# Editing a minibinder against a DUF86 domain-containing protein

Our target is a DUF86 domain-containing protein from Bacteroidales.

Target sequence: MYDTEIIRSSLLKVEIAIDRILERSETIHSSDDFLSTPTGVERMESICMLLIAIGESIKRVDKATDKQLLSQYPEIDWKGVMGMRDIIAHHYFDIDADVVFDVMKNNLPAVKETIDKMITKLFNI

Starting minibinder: GPKSLAEFVSLFFRLLERNQNRLPRAELRRRAEDLFYETGAELFPEIAREKGVSLERVLAFRDMLARAFLRVFVDN

Predicted structure:
């Protein structure tokens, strides 16, 4: 029924991207940590690139499942996740570090946990 | 070629989906680099013109995007 190759590939890319963001953010405890050094700014920009990738991958899952999969996990604002790609892609050069920090700190862990549940249920892992 | 950053990102992930399990990693990397530096060659200067941002800044952005995407999705 579903194109399982596209769904699996897209969910794994989301998981990889989130893991990389969380790894890169281990020492980031406030949005000021992004802005205080050139290295912090570069890290924030890299996280933005990965957020674009997450949004794209979720859009592909939603399309490949005819919108029937993500709706089973209403605890996540999937429209917000997909919309983040568009916001970042259009406003990259004036993105707010507070927004990046908030998404990273308050949203991504729950998204990762939910993605892990999807993978387990769909692919019996 | 792609006319927006969003379309470009889609092309990158389609490249991975079609080739990741067929091609040696070095060939996948080479094709992904071509996407950034040949297929996307006109996109990034156009973004600079549209957004009123210096070409230097946008090309640095392209290089950062390439480094992040290749490292995370191709070289792993």
């Amino acid at each position: 029924m579903y194109d399982t190759e596209i769904i699996r590939s897209s969910l794994l890319k989301v998981e990889i991207a989130i893991d990389r963001i969380l790894e890169r953010s281990e020492t980031i405890h406030s949005s000021d940590d992004f802005l205080s050094t050139p290295t912090g700014v570069e890290r924030m920009e890299s996280i933005c690139m990965l957020l674009i990738a997450i949004g794209e991958s979720i859009k592909r899952v939603d399309k490949a499942t005819d919108k029937q999969l993500l709706s089973q996990y209403p605890e996540i604002d999937w429209k917000g996740v997909m919309g983040m790609r568009d916001i970042i892609a259009h406003h990259y050069f004036d993105i707010d570090a507070d927004v990046v920090f908030d998404v990273m700190k308050n949203n991504l862990p729950a998204v990762k946990e939910t993605i892990d549940k999807m993978i387990t249920k769909l692919f019996n892992i | 070629g792609p006319k927006s950053l969003a379309e470009f990102v889609s092309l990158f992930f389609r490249l991975l989906e079609r080739n990741q399990n067929r091609l040696p990693r070095a060939e996948l990397r080479r094709r992904a680099e071509d996407l950034f530096y040949e297929t996307g060659a006109e996109l990034f200067p156009e973004i600079a013109r549209e957004k009123g941002v210096s070409l230097e800044r946008v090309l640095a952005f392209r290089d950062m995007l390439a480094r992040a995407f290749l490292r995370v999705f191709v070289d792993n």

All the structures here, and every verdict on whether an edit helps, hurts or maintains binding, are computed rather than measured.

## p.Arg57Met

Let's begin in the binder's third helix, where Arg57 rests against the target's Phe93. Replacing it with methionine is predicted to destabilize the complex, so the starting design remains the current lead. The mutant has no reliable modelled pose, which leaves us to infer the reason. Methionine keeps a long, flexible chain, so the missing piece may be arginine's charged tip.

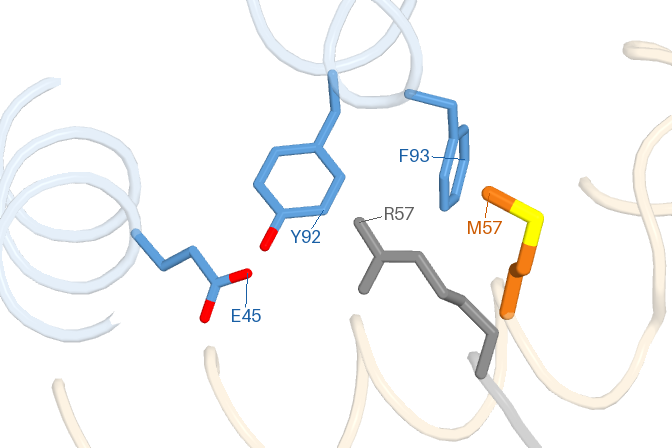
The p.Arg57Met site, with the old side chain in gray, the new one in orange, and target residues Glu45, Tyr92 and Phe93 in blue. Each close-up shows one of several predicted models, with close polar atoms joined by dashes; only those that persist from model to model count as bonds in the text.

## p.Phe61Asp

One turn along, the binder's Phe61 lies against target Met49, Tyr92 and Phe93. What happens with aspartate here? The edit is predicted to destabilize the complex, and we keep phenylalanine. No trustworthy pose emerges, but the chemistry suggests a cause: a broad ring gives way to a small charged group, which is costly to bury among hydrophobic neighbours.

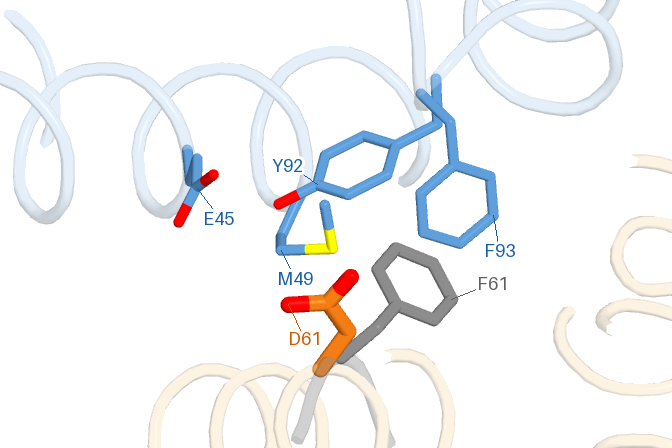
The p.Phe61Asp mutant laid onto the earlier design's pose, beside target Glu45, Met49, Tyr92 and Phe93.

## p.Met64Phe

Still on helix 3, binder Met64 touches the target's Glu45, and this mutant gives it a phenylalanine ring. The prediction is a destabilized complex, so methionine stays. We have no dependable picture of the new contacts. Possibly a rigid ring cannot follow a surface that a flexible chain can.

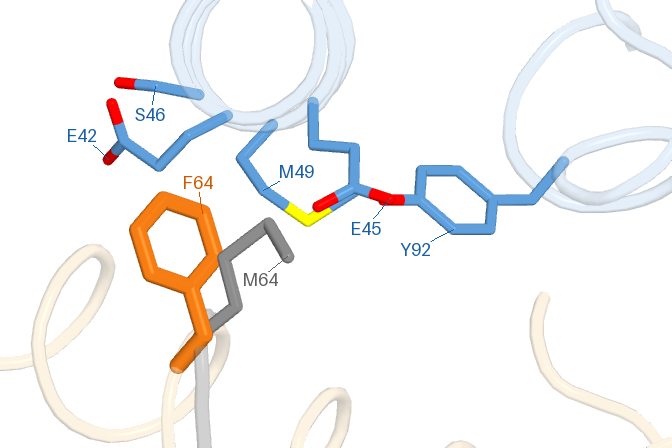
A close view of p.Met64Phe with target Glu42, Glu45, Ser46, Met49 and Tyr92.

## p.Leu65Met

Next door, binder Leu65 leans on target Met49. With methionine in its place, the predicted stability of the complex is about unchanged, and the current lead stands.

The new side chain still meets Met49. Elsewhere, binder Met64 picks up target Glu42, binder Arg67 loses its salt bridge to that glutamate, and binder Arg14 comes near the similarly charged target Arg60. Apparently one medium-sized hydrophobic residue can stand in for another here.

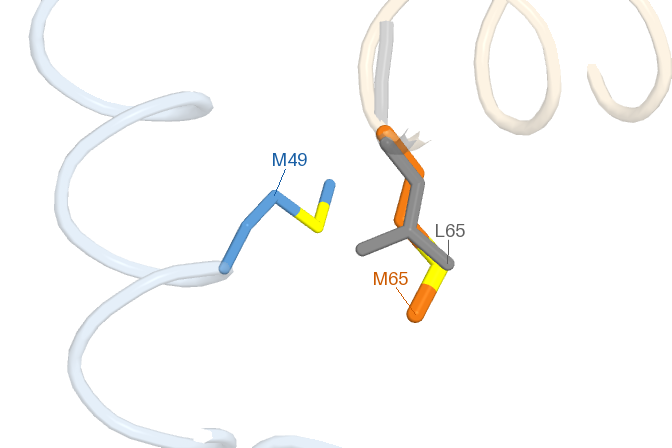
The p.Leu65Met edit next to target Met49.

## p.Leu65Val

Now we shorten that same leucine, the one against target Met49, to valine. This is predicted to leave the complex about as stable as before, and Leu65 is retained.

Valine also reaches Met49. Binder Glu17 and Phe73 gain contact with target Ile6 and Ala17, respectively, while binder Arg14 again approaches target Arg60. Position 65 seems relaxed about shape, at least among these hydrophobic side chains.

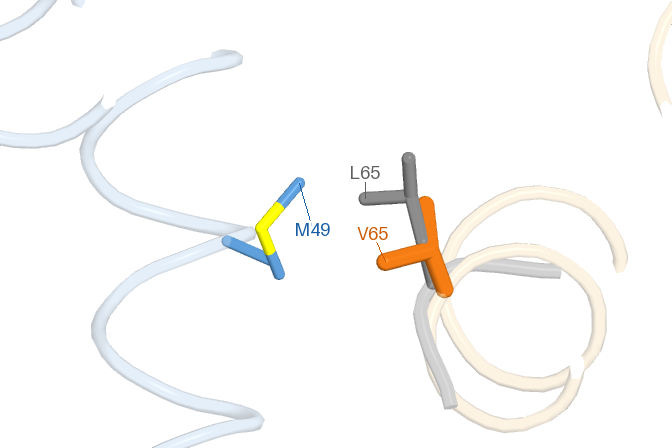
Target Met49 alongside the p.Leu65Val edit.

## p.Val53Leu

We move to the loop before helix 3, where binder Val53 contacts target Phe93. Leucine adds a carbon and moves the branch point outward. That is predicted to destabilize the complex, so the edit is dropped. The mutant cannot be placed on the target with confidence; one possibility is that the loop has little spare room.

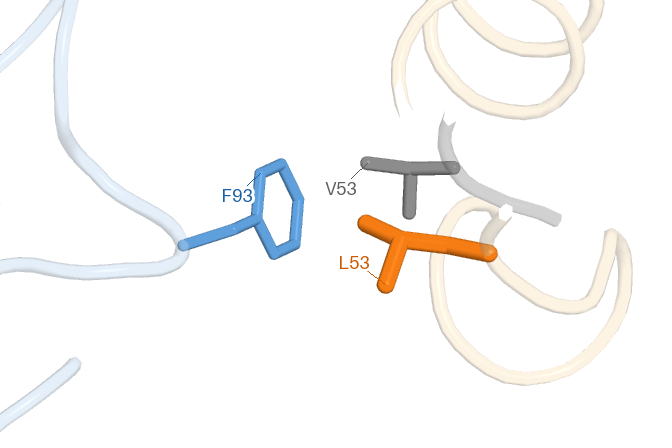
The p.Val53Leu site with target Phe93.

## p.Phe69Val

Back on helix 3, binder Phe69 sits against target Met49 and Ala53. Here valine is predicted to destabilize the complex, and the current lead keeps its ring. The pose is too uncertain to read, but a short, branched side chain probably cannot cover the surface that phenylalanine does.

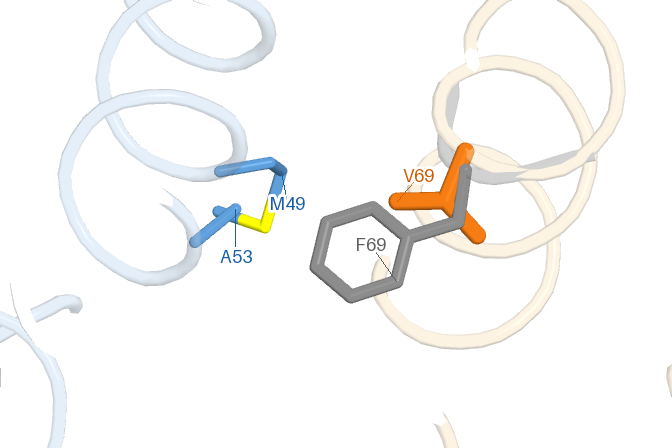
The p.Phe69Val mutant superimposed on the earlier design's pose, with target Met49 and Ala53.

## p.Val53Trp

Let's return to binder Val53, beside target Phe93, and put in tryptophan. The complex is predicted to be destabilized, and valine stays. Although aromatic rings can pair well, no convincing arrangement appears. Leucine and tryptophan are both larger than valine, so crowding would account for both results.

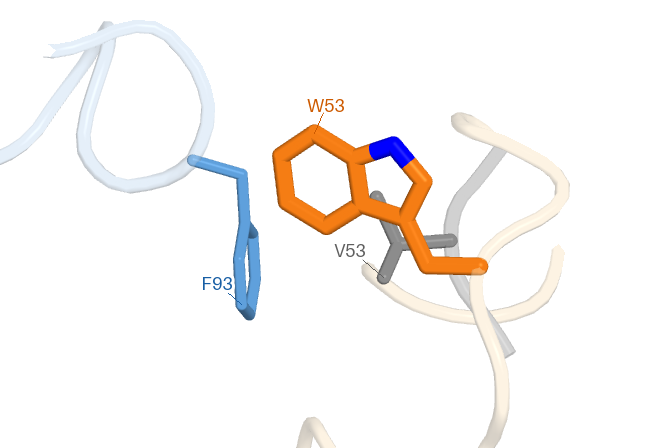
A close view of p.Val53Trp and target Phe93.

## p.Arg57Tyr

The target's Phe93 also touches binder Arg57, which now becomes tyrosine. This edit is predicted to destabilize the complex and is not carried forward. Its contacts cannot be assigned reliably. As with methionine, we lose a positive charge, and extra hydrophobic surface does not appear to compensate.

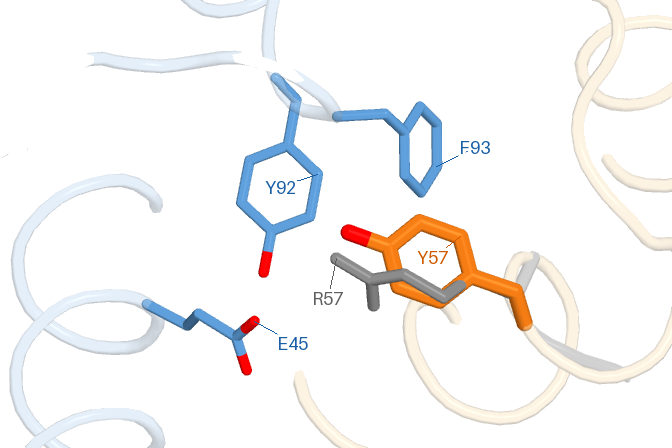
The p.Arg57Tyr mutant placed on the earlier design's pose, near target Glu45, Tyr92 and Phe93.

## p.Ser10Met

Over on helix 1, binder Ser10 only grazes target Glu56, Arg60 and Arg85. Methionine gives this position a longer reach. It is predicted to destabilize the complex, so we stay with serine. Without a credible pose we can only suggest why: those neighbours are all charged, and methionine brings bulk while giving up a hydrogen-bonding hydroxyl.

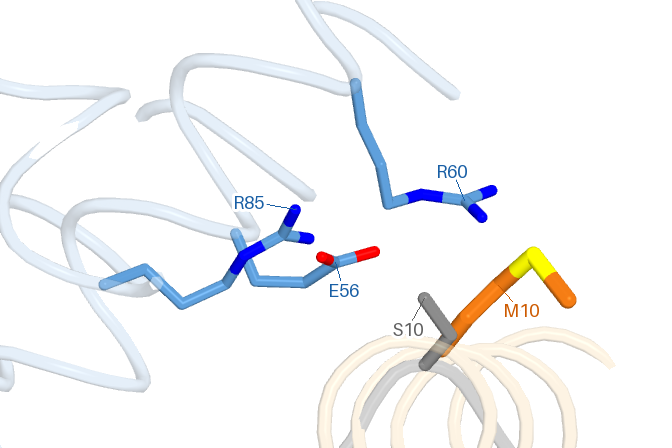
The p.Ser10Met edit among target Glu56, Arg60 and Arg85.

## p.Phe69Tyr

Now we add a hydroxyl to binder Phe69, the ring against target Met49 and Ala53. Tyrosine is predicted to stabilize the complex greatly, and this mutant becomes the current lead.

Tyr69 lies against Met49, and the binder shifts on the target. Binder Val9 trades target Ile52 for Arg85, while binder Phe12 and Phe13 gain target Met49 and Ile52, respectively. Binder Phe61 leaves Met49, and binder Lys51 loses its hydrogen bond to the backbone of target His90. These exchanges don't readily explain so large a gain. The hydroxyl may favor a different seating while preserving the ring's packing.

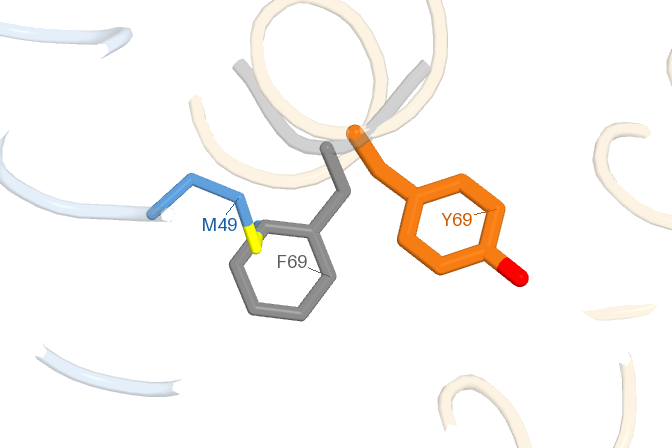
The p.Phe69Tyr edit and target Met49, with the old binder laid onto the new pose.

## p.Arg14Asp

Binder Arg14, on helix 1, has no consistent partner on the target in the current lead. Aspartate reverses its charge. The edit is predicted to stabilize the complex, so Asp14 joins Tyr69 in the current lead.

Asp14 forms a salt bridge with target Arg60. Recall that Arg14 came near that arginine in the position 65 mutants, so attraction plausibly replaces occasional repulsion. The pose moves again: the backbone of binder Ala6 hydrogen-bonds to target Arg85, and binder Ser10 to target Glu56. Binder Val9 returns from Arg85 to target Ile52, and the contacts just acquired by binder Phe12 and Phe13 disappear.

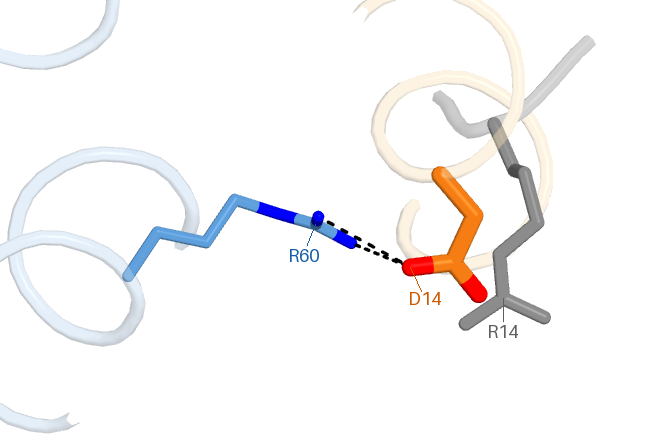
The p.Arg14Asp site with target Arg60.

## p.Gln20Val

In the loop after helix 1, binder Gln20 hydrogen-bonds to target Lys13. Swapping in valine is predicted to destabilize the complex, and glutamine is kept. Val20 makes no lasting contact with the target, most likely because it has neither the reach nor the amide oxygen to engage the lysine.

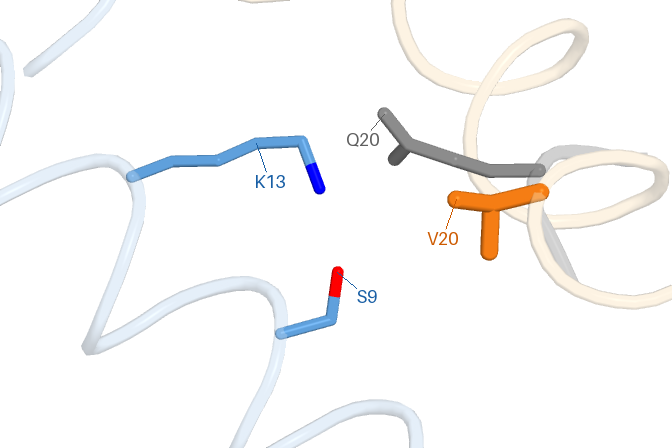
The p.Gln20Val edit with target Ser9 and Lys13.

## p.Tyr69Leu

In the current lead, binder Tyr69 nestles against target Met49 and Ala53 and hydrogen-bonds to the Met49 backbone. We change it to leucine. The complex is predicted to be strongly destabilized, so tyrosine remains.

Leu69 merely brushes Ala53. Binder Arg71 and Val72 gain contact with target Arg20 and Ala17, respectively, but binder Phe13 and Leu16 lose target Lys13, and binder Glu17 lets go of target Ile6. Taken with the valine result, this suggests that position 69 needs a ring's reach, and the hydrogen bond may explain tyrosine's advantage over phenylalanine.

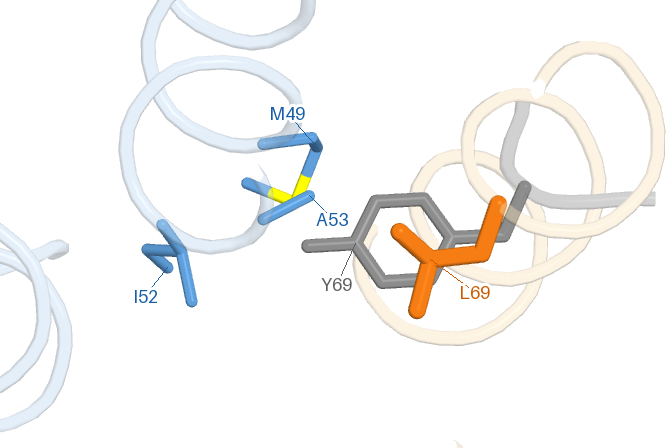
A close view of p.Tyr69Leu with target Met49, Ile52 and Ala53.

## p.Ala68Ile

Just before that tyrosine, binder Ala68 makes only glancing contact with target Met49. Isoleucine here is predicted to stabilize the complex, and we carry it forward. The new side chain settles against target Ser46 and Leu50, probably filling space and burying hydrophobic surface that alanine's methyl group cannot reach.

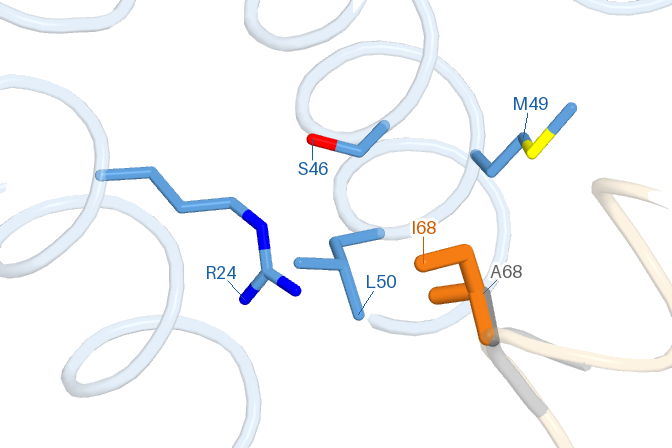
The p.Ala68Ile edit with target Arg24, Ser46, Met49 and Leu50.

## p.Arg57Trp

Binder Arg57 still rests on target Phe93, and this time it becomes tryptophan. The prediction is a sharply destabilized complex, so arginine stays.

Trp57 touches target Tyr92 and Phe93, and binder Ile47 also reaches Phe93. However, binder Val53 loses that ring, and the backbone of binder Ala6 loses its hydrogen bond to target Arg85. Notice that new packing need not mean better predicted binding. Methionine, tyrosine and tryptophan all remove a positive charge, which might complement nearby target Glu45 or support the binder's own fold, though the contacts establish neither.

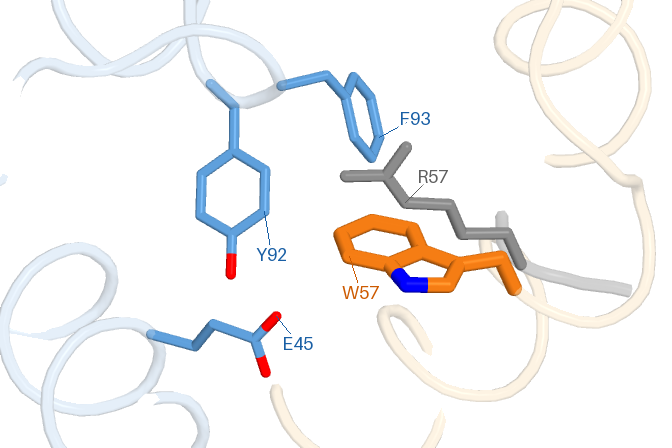
The p.Arg57Trp site with target Glu45, Tyr92 and Phe93.

## The design with p.Arg14Asp, p.Ala68Ile and p.Phe69Tyr

The best design of the series carries these three edits, which together are predicted to stabilize the complex greatly relative to the start.

Final sequence: GPKSLAEFVSLFFDLLERNQNRLPRAELRRRAEDLFYETGAELFPEIAREKGVSLERVLAFRDMLARIYLRVFVDN

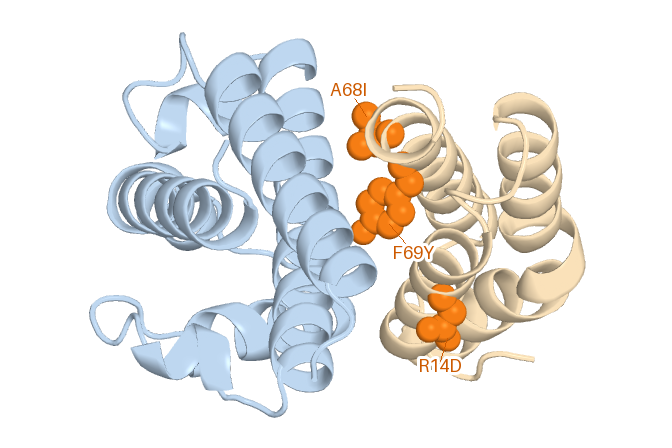
The whole final complex, with the target in pale blue, the binder in pale orange, and the side chains changed by p.Arg14Asp, p.Ala68Ile and p.Phe69Tyr as orange spheres.

So what does this target want? The predictions favor a hydrophobic face on binder helix 3, covering target Met49, Leu50 and Ala53. On the binder, that means tyrosine at 69 for packing and a hydrogen bond to the target backbone, isoleucine at 68, phenylalanine at 61 and flexible methionine at 64. Position 65 accepts leucine, methionine or valine. Binder Val9, Phe13, Val72 and Phe73 extend the modelled packing, although no mutant tests them.

Around that core, the predictions favor polar partners: an acidic residue at binder position 14 facing target Arg60, a small hydrogen-bonding residue at 10 by target Glu56 and Arg85, and glutamine at 20 for target Lys13. Beside target Phe93, they favor keeping binder Val53 and Arg57.

On the binder, they argue against extra bulk at 53, hydrophobic replacements at 10, 20 or 57, aspartate at 61, phenylalanine at 64, and giving up the aromatic ring at 69.